# Fitting a Nanobody to an Acidic Helical Surface

A protein surface that mixes carboxylates with leucines poses a double problem. A binder gains by covering the nonpolar side chains, but in doing so it risks stripping water from the neighboring charges, which then need other partners. The site considered here, on a DUF4351 domain-containing protein from Chamaesiphon sp., is a largely helical surface of this kind.

Target sequence: MNLSPLYLEQIDIATQKGRNEEGKSLMIRMLTRKLGKLDADSIELINSLSLESIESLGDALLDFNTTDDLTAWLDKSLSGIQ

Starting nanobody (VHH): QVQLVESGGGLVQTGGSLRLSCAASGRTDSIKAIGWFRQAPGKEREFVSSIIWSLGIAFYANSVKGRFTISRDNAKNTVYLQMNSLKAEDTAVYYCAALVTGIHRFRRPERYDYWGQGTQVTVSS

Predicted complex (target, then binder):
Amino acid sequence: MNLSPLYLEQIDIATQKGRNEEGKSLMIRMLTRKLGKLDADSIELINSLSLESIESLGDALLDFNTTDDLTAWLDKSLSGIQ
Amino acid sequence: QVQLVESGGGLVQTGGSLRLSCAASGRTDSIKAIGWFRQAPGKEREFVSSIIWSLGIAFYANSVKGRFTISRDNAKNTVYLQMNSLKAEDTAVYYCAALVTGIHRFRRPERYDYWGQGTQVTVSS
């Protein structure tokens, strides 16, 4: 492949942006199916997450049982408390 | 224990601007978010804007988007609400409030742990 390094970097940047937006939408659908209807505040908080945080939420979701688990996770991720 | 003091309210003409301040003191390291709420006579307290303390991420009520901006001072412990293009319906007592137990349900006034005394904003035509 003879594509320039700058061109390949631009393709990767566009791909990561698209994955971030798609990841947020998919995450909200998965959480809704698992936990039930999410309140508007939870949806708004999920939409403020970075791609890295969306991926971490995807891993954590496997262990959620109630919407309280989601709110605790969001509090930890967005308030800066580890 | 967190104490909050609002300032910067006053009388302003339609189309004008005001900047409200919310000075936090006490256990400010426990603050997760600061929100602004307002209450007009005979109405319930309503959400205006909030900012997540550590990350600076801001949220707004639809009625104020594009007109109001919430921010933090670099010196910290103070949050500002810049109110532009003010309308008569913005007339209210404005309160700042702090969340210390989490950031979920940040649009609900009953969720907030600490409140300021309020500052009156009056927009005259």

The structures and outcomes are computed rather than measured, so every effect on binding should be read as a prediction. Residues are numbered sequentially along each chain, not by an antibody convention. Each trial edits the incumbent, the best design so far, within its binding loops, CDR1, CDR2 and CDR3.

## Trial 1: F59L, R105E and F106Y

The edits replace Phe59 in CDR2 and Arg105 and Phe106 in CDR3. Their contacts are unknown, because the starting design cannot be placed reliably on the target. Given these edits, the binder is predicted to bind worse. The variant also lacks a dependable placement, so no single edit can be blamed, and the starting design stays.

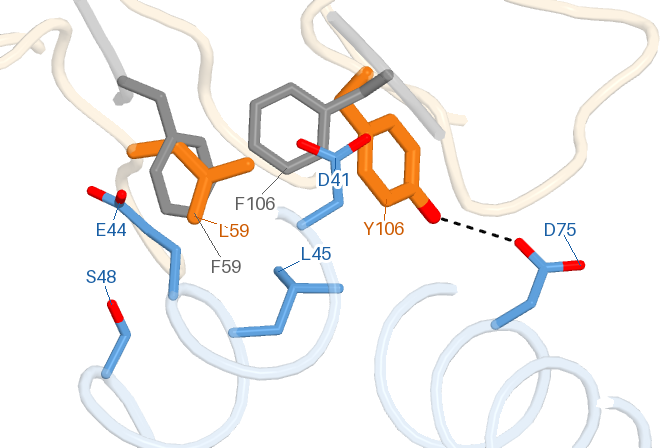
F106Y and F59L, with old side chains in gray, new ones in orange, and target residues Asp41, Glu44, Leu45, Ser48 and Asp75 in blue. These views use one predicted model apiece and draw its polar contacts as dashes; the text goes by what most predictions agree on, which may be fewer bonds.

## Trial 2: H104T

His104 in CDR3, which has no assignable contacts, becomes threonine. The variant's predicted grip on the target is tighter than before, and it becomes the incumbent.

A defined interface emerges. Thr104 rests against target Leu45, Thr71, Leu74 and Asp75, and hydrogen-bonds to Asp75 through both backbone and side chain. Threonine plausibly suits this mixed patch by offering a hydroxyl to the carboxylate and a methyl group to the nonpolar surroundings.

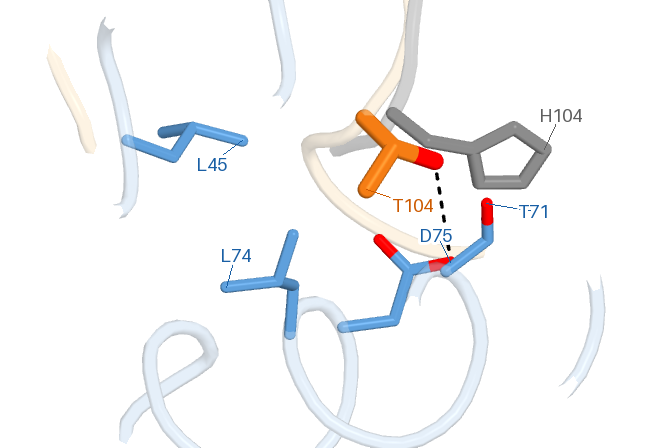
H104T among target Leu45, Thr71, Leu74 and Asp75.

## Trial 3: F106W

Phe106 in CDR3, lying against target Asp41, Glu44 and Leu45, becomes tryptophan. Against the incumbent, the variant loses on predicted affinity and is dropped. Its position on the target becomes uncertain, perhaps because the larger indole does not fit where the phenyl ring sits.

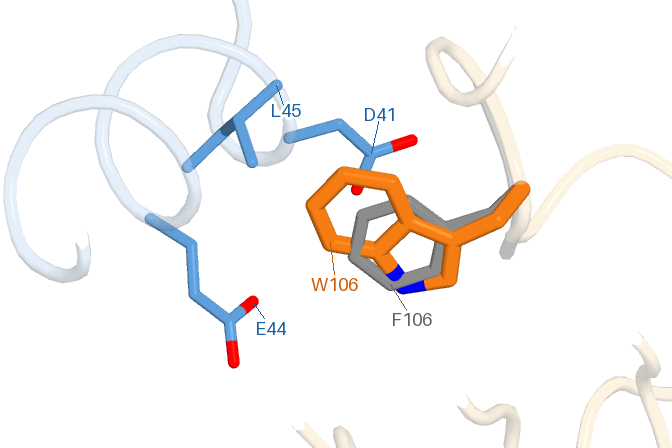
F106W beside target Asp41, Glu44 and Leu45.

## Trial 4: I57L

Ile57 in CDR2, which leans on target Ser48, becomes its isomer leucine. For I57L, computed binding is about steady. Leu57 only grazes the serine, while binder Arg111 gains a salt bridge to target Asp75. These changes may offset each other, or both may matter little. Ile57 stays.

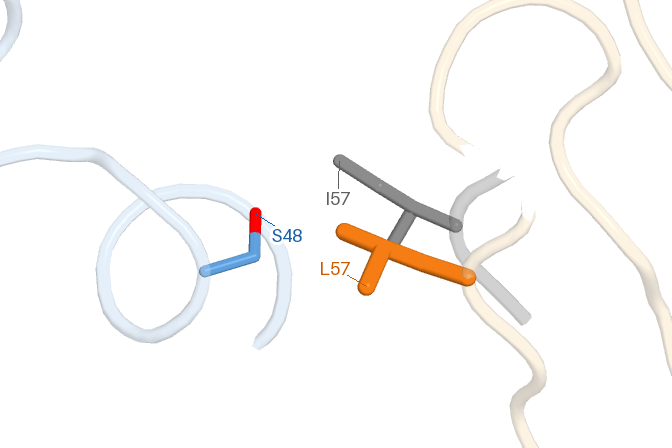
I57L next to target Ser48.

## Trial 5: I103H, F106M and R107Y

Here three CDR3 edits are examined. Ile103 touches target Leu45 and Leu78 and makes a backbone hydrogen bond to Asp75. Phe106 covers target Asp41, Glu44 and Leu45, and Arg107 forms salt bridges with those same acids.

Predicted binding is greatly diminished, and the set is discarded. No reliable arrangement of the complex remains. Losing positive charge while disturbing nonpolar packing is a plausible cause, though the edits cannot be separated.

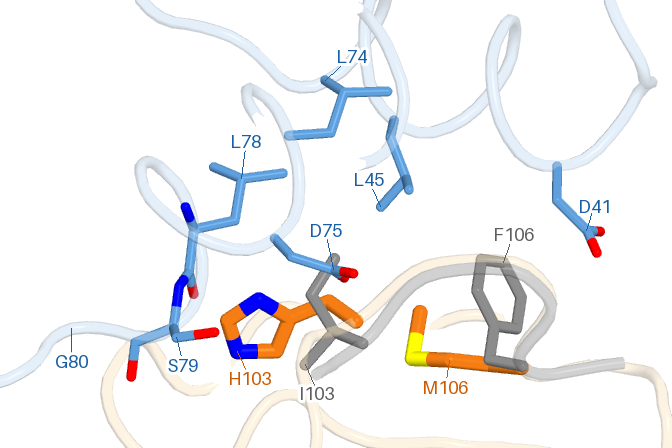
I103H and F106M, with the variant overlaid on the earlier design's pose, near target Asp41, Leu45, Asp75 and Leu78.

## Trial 6: I103V

Binder Ile103, in contact with target Leu45 and Leu78, is shortened by one carbon. If the binder is given I103V, it is expected to bind the target better, and the edit is carried forward. Val103 meets the same leucines and retains the backbone hydrogen bond to target Asp75. The smaller group may fit more easily, but the contacts do not explain the gain.

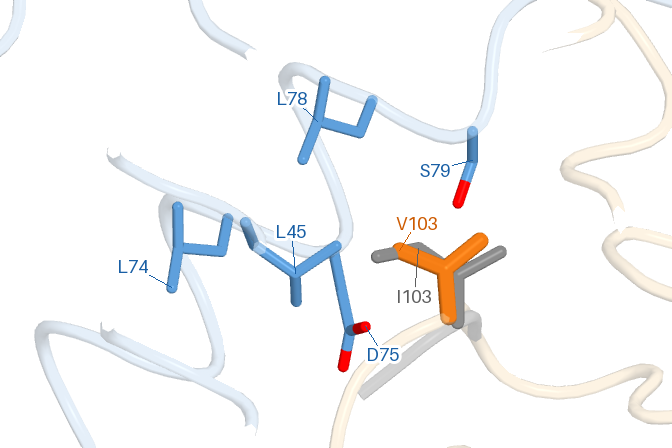
I103V with target Leu45, Leu74, Asp75, Leu78 and Ser79.

## Trial 7: S30T

Ser30 in CDR1, which has no lasting contact with the target, gains a methyl group. The modelled grip is scarcely tighter or looser than before. Thr30 is equally unengaged, which probably accounts for the result, and the edit is not kept.

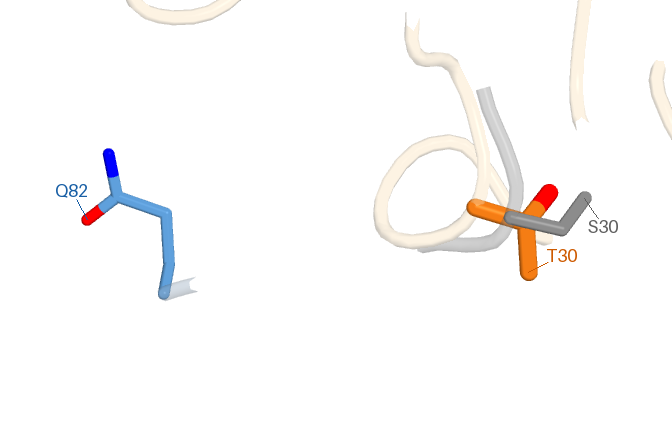
S30T with target Gln82.

## Trial 8: A33M

Ala33, another CDR1 residue without a steady partner on the target, becomes methionine. Against the incumbent, the variant wins on predicted affinity and takes its place. Met33 does not engage the target either, so contacts offer no explanation. Better packing within the nanobody is one possibility.

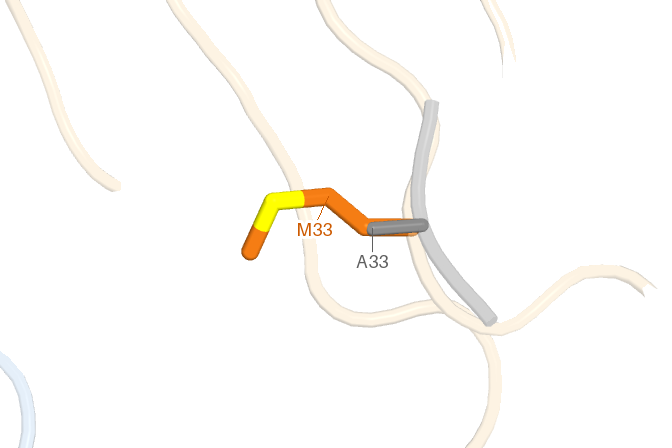
A33M, with no target residue near enough to draw.

## Trial 9: I52G

Ile52 in CDR2 rests on target Leu78, and the edit removes its side chain. For I52G, expected binding is far lower, so Ile52 stays.

Gly52 makes no lasting contact, and binder Leu55 also loses its hold on Leu78. Binder Ser54 now touches target Gln82 and hydrogen-bonds to its backbone, apparently a poor exchange for nonpolar cover over the leucine.

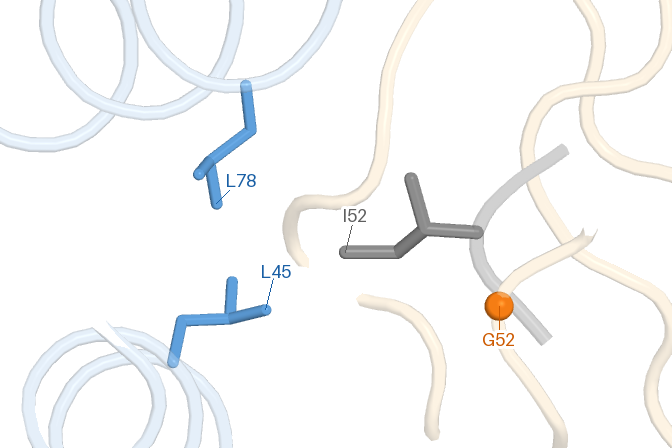
I52G near target Leu45 and Leu78.

## Trial 10: L99P

Here proline is examined in place of Leu99, a CDR3 residue with no persistent target contact. Computed binding is diminished by the edit, and the incumbent stands. Pro99 has no such contact either, leaving the loss unexplained at the interface. Proline restricts the backbone and may alter the loop's shape.

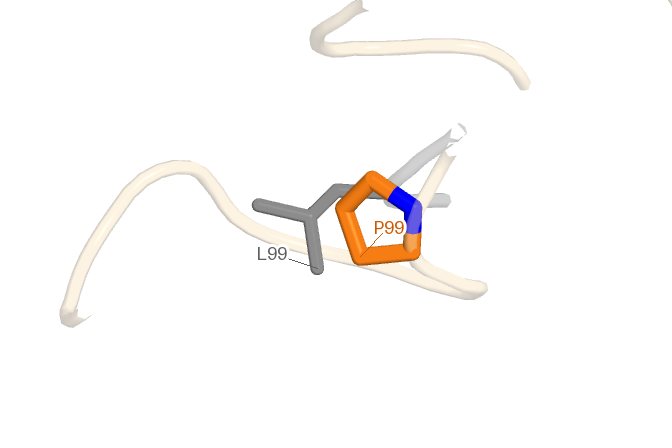
L99P, with no target residue within drawing range.

## Trial 11: K32H, L99P and R105Y

The edits replace Lys32 in CDR1, which touches target Ser79, and two CDR3 residues: the unengaged Leu99, and Arg105, which only brushes target Asp39, Asp41 and Thr71. With all three, the binder is predicted to bind better, and all are carried forward.

His32 still touches Ser79 and adds a hydrogen bond to its backbone. Tyr105 settles against Asp39 and Thr71, while binder Phe106 and Arg107 gain backbone hydrogen bonds to Asp41, suggesting a better-seated loop. No edit can be credited alone. Pro99, unfavorable by itself and still without a target partner, may be helpful here or merely outweighed.

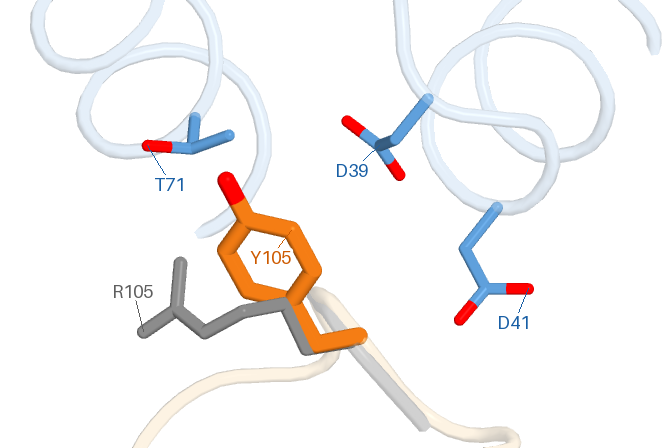
R105Y beside target Asp39, Asp41 and Thr71.

## Trial 12: T104I

Binder Thr104 nestles among target Leu45, Thr71, Leu74 and Asp75, and the edit replaces its hydrogen-bonding hydroxyl with an ethyl group. The predicted grip is far looser than before, and the edit is rejected.

Ile104 keeps the backbone bond to Asp75 but loses the side-chain bond and the leucine contacts. Binder Tyr105 leaves Thr71, and the incumbent's salt bridge from Arg111 to Asp75 disappears, although binder Val103 reaches target Ser79. The likely cost is a carboxylate crowded by hydrocarbon and deprived of polar partners.

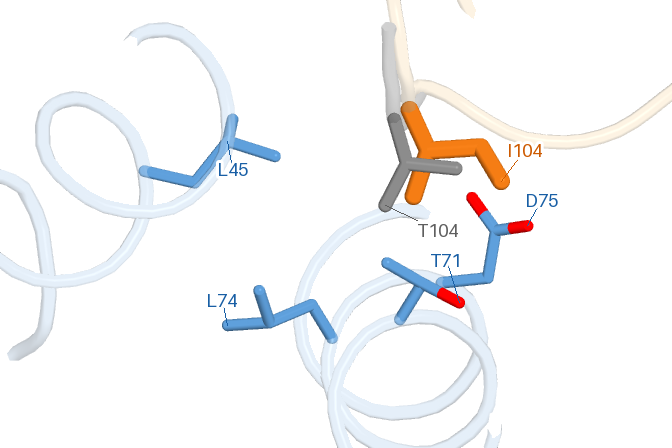
T104I among target Leu45, Thr71, Leu74 and Asp75.

## Trial 13: G102V

Gly102 in CDR3, which skims target Asp75 and Ser79, becomes valine. Against the incumbent, the variant loses heavily on modelled affinity and is dropped. Val102 presses on Asp75, binder Arg111 loses its salt bridge to that acid, and binder Thr101 meets target Ile81. The loop may need glycine's small size or backbone freedom here.

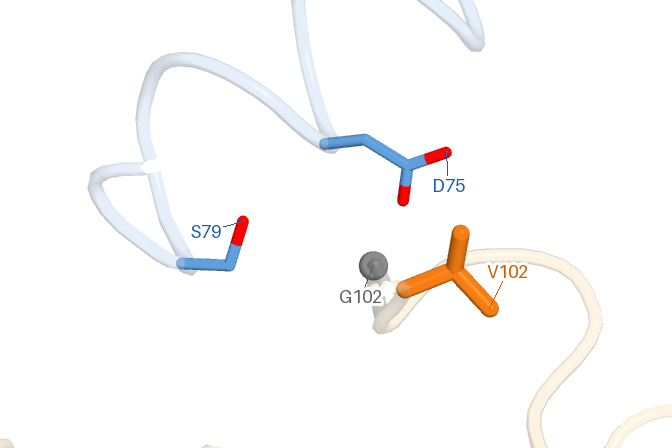
G102V beside target Asp75 and Ser79.

## Trial 14: F106Y

Binder Phe106, spanning target Asp41, Glu44 and Leu45, gains a hydroxyl. For F106Y, predicted binding is lower, and phenylalanine stays. Tyr106 preserves the interactions with Asp41 and Leu45 but no longer touches Glu44, which also loses its salt bridge to binder Arg107. The hydroxyl may push the glutamate aside.

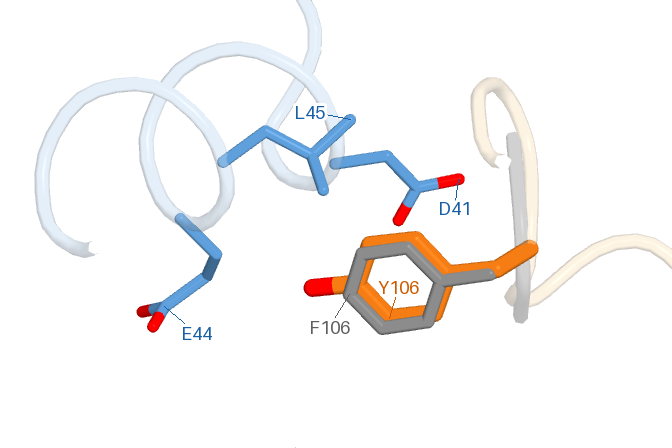
F106Y with target Asp41, Glu44 and Leu45.

## Trial 15: H32Y, T104Y and R107N

Here edits to three polar binder residues are examined. His32 hydrogen-bonds to the backbone of target Ser79, Thr104 to target Asp75, and Arg107 pairs with target Asp41 and Glu44. Expected binding is sharply diminished, and none of the edits is kept. The variant cannot be placed with confidence. Bulk at position 104 and lost charge at 107 are reasonable suspects, but neither is isolated.

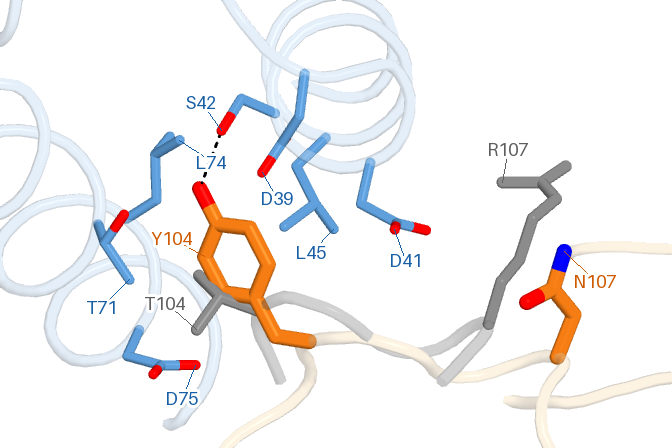
T104Y and R107N near target Asp41, Leu45, Thr71, Leu74 and Asp75.

## Trial 16: T104H

Binder Thr104, bonded to target Asp75 and touching Leu45, Thr71 and Leu74, reverts to histidine. Given T104H, the binder is expected to bind much as before, and Thr104 stays.

His104 gives up the leucines but keeps both backbone and side-chain hydrogen bonds to Asp75. The binder also loses the His32 hydrogen bond and the Arg111 salt bridge. The contrast with isoleucine suggests that a polar partner for Asp75 matters most here. Threonine's advantage in trial 2 seems to depend on the surrounding sequence.

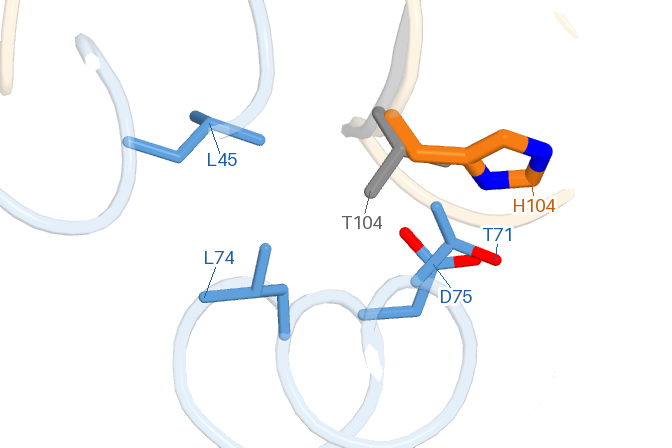
T104H among target Leu45, Thr71, Leu74 and Asp75.

## Trial 17: I57T, T104S and Y105H

Three binder residues shrink: Ile57 on target Ser48, Thr104 against target Leu45, Thr71, Leu74 and Asp75, and Tyr105 on target Asp39 and Thr71. The computed grip is looser than before, and the incumbent stands.

Thr57 hardly reaches Ser48. Ser104 retains the hydrogen bonds to Asp75 but packs only against Thr71, while His105 touches Thr71 and hydrogen-bonds to Asp39. The combined loss of packing may be responsible.

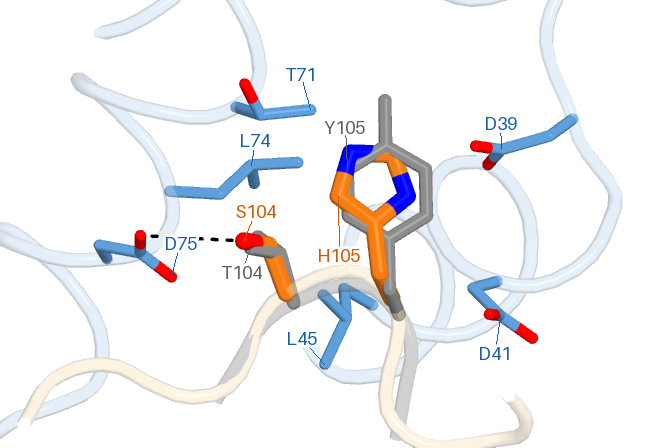
T104S and Y105H with target Asp39, Asp41, Leu45, Thr71, Leu74 and Asp75.

## What the target wants from a binder

The best design is that of trial 11, carrying K32H, A33M, L99P, I103V, H104T and R105Y. It is predicted to bind far better than the start, with moderate confidence in the modelled interface.

Final sequence: QVQLVESGGGLVQTGGSLRLSCAASGRTDSIHMIGWFRQAPGKEREFVSSIIWSLGIAFYANSVKGRFTISRDNAKNTVYLQMNSLKAEDTAVYYCAAPVTGVTYFRRPERYDYWGQGTQVTVSS

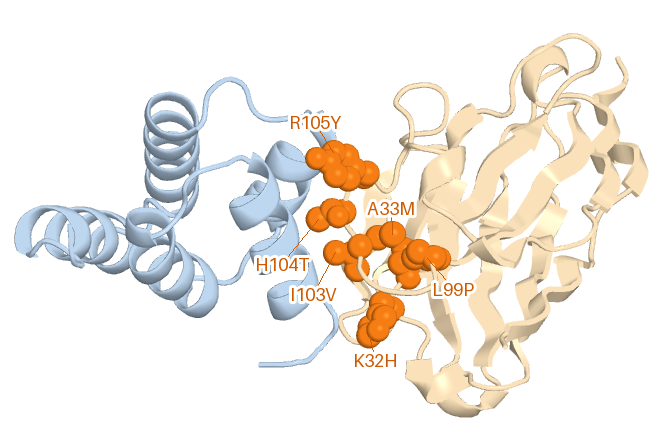
The final complex, with the target in pale blue, the binder in pale orange, and side chains that differ from the start as orange spheres.

The predictions favor a CDR3 that supplies partners for the target's acids while covering its leucines. Binder position 103 suits a compact aliphatic residue against target Leu45 and Leu78. Position 104 suits a side chain that hydrogen-bonds to target Asp75: threonine or, in the final background, histidine. At 106, phenylalanine is preferred. Tyr105 against target Asp39 and Thr71, and cationic Arg107 against Asp41 and Glu44, complete the stretch, though neither is tested alone. The Arg111 salt bridge appears dispensable.

Around this core, the favored design places nonpolar CDR2 residues: Ile52 and Leu55 on target Leu78, Ile57 on Ser48, and Phe59 on Glu44 and Leu45. In CDR1, His32 bonds to the backbone of target Ser79, and Met33 helps without steady contact.

The predictions argue against removing the binder's side chain at 52, putting branched bulk at 102, placing isoleucine at 104, or enlarging the ring at 106.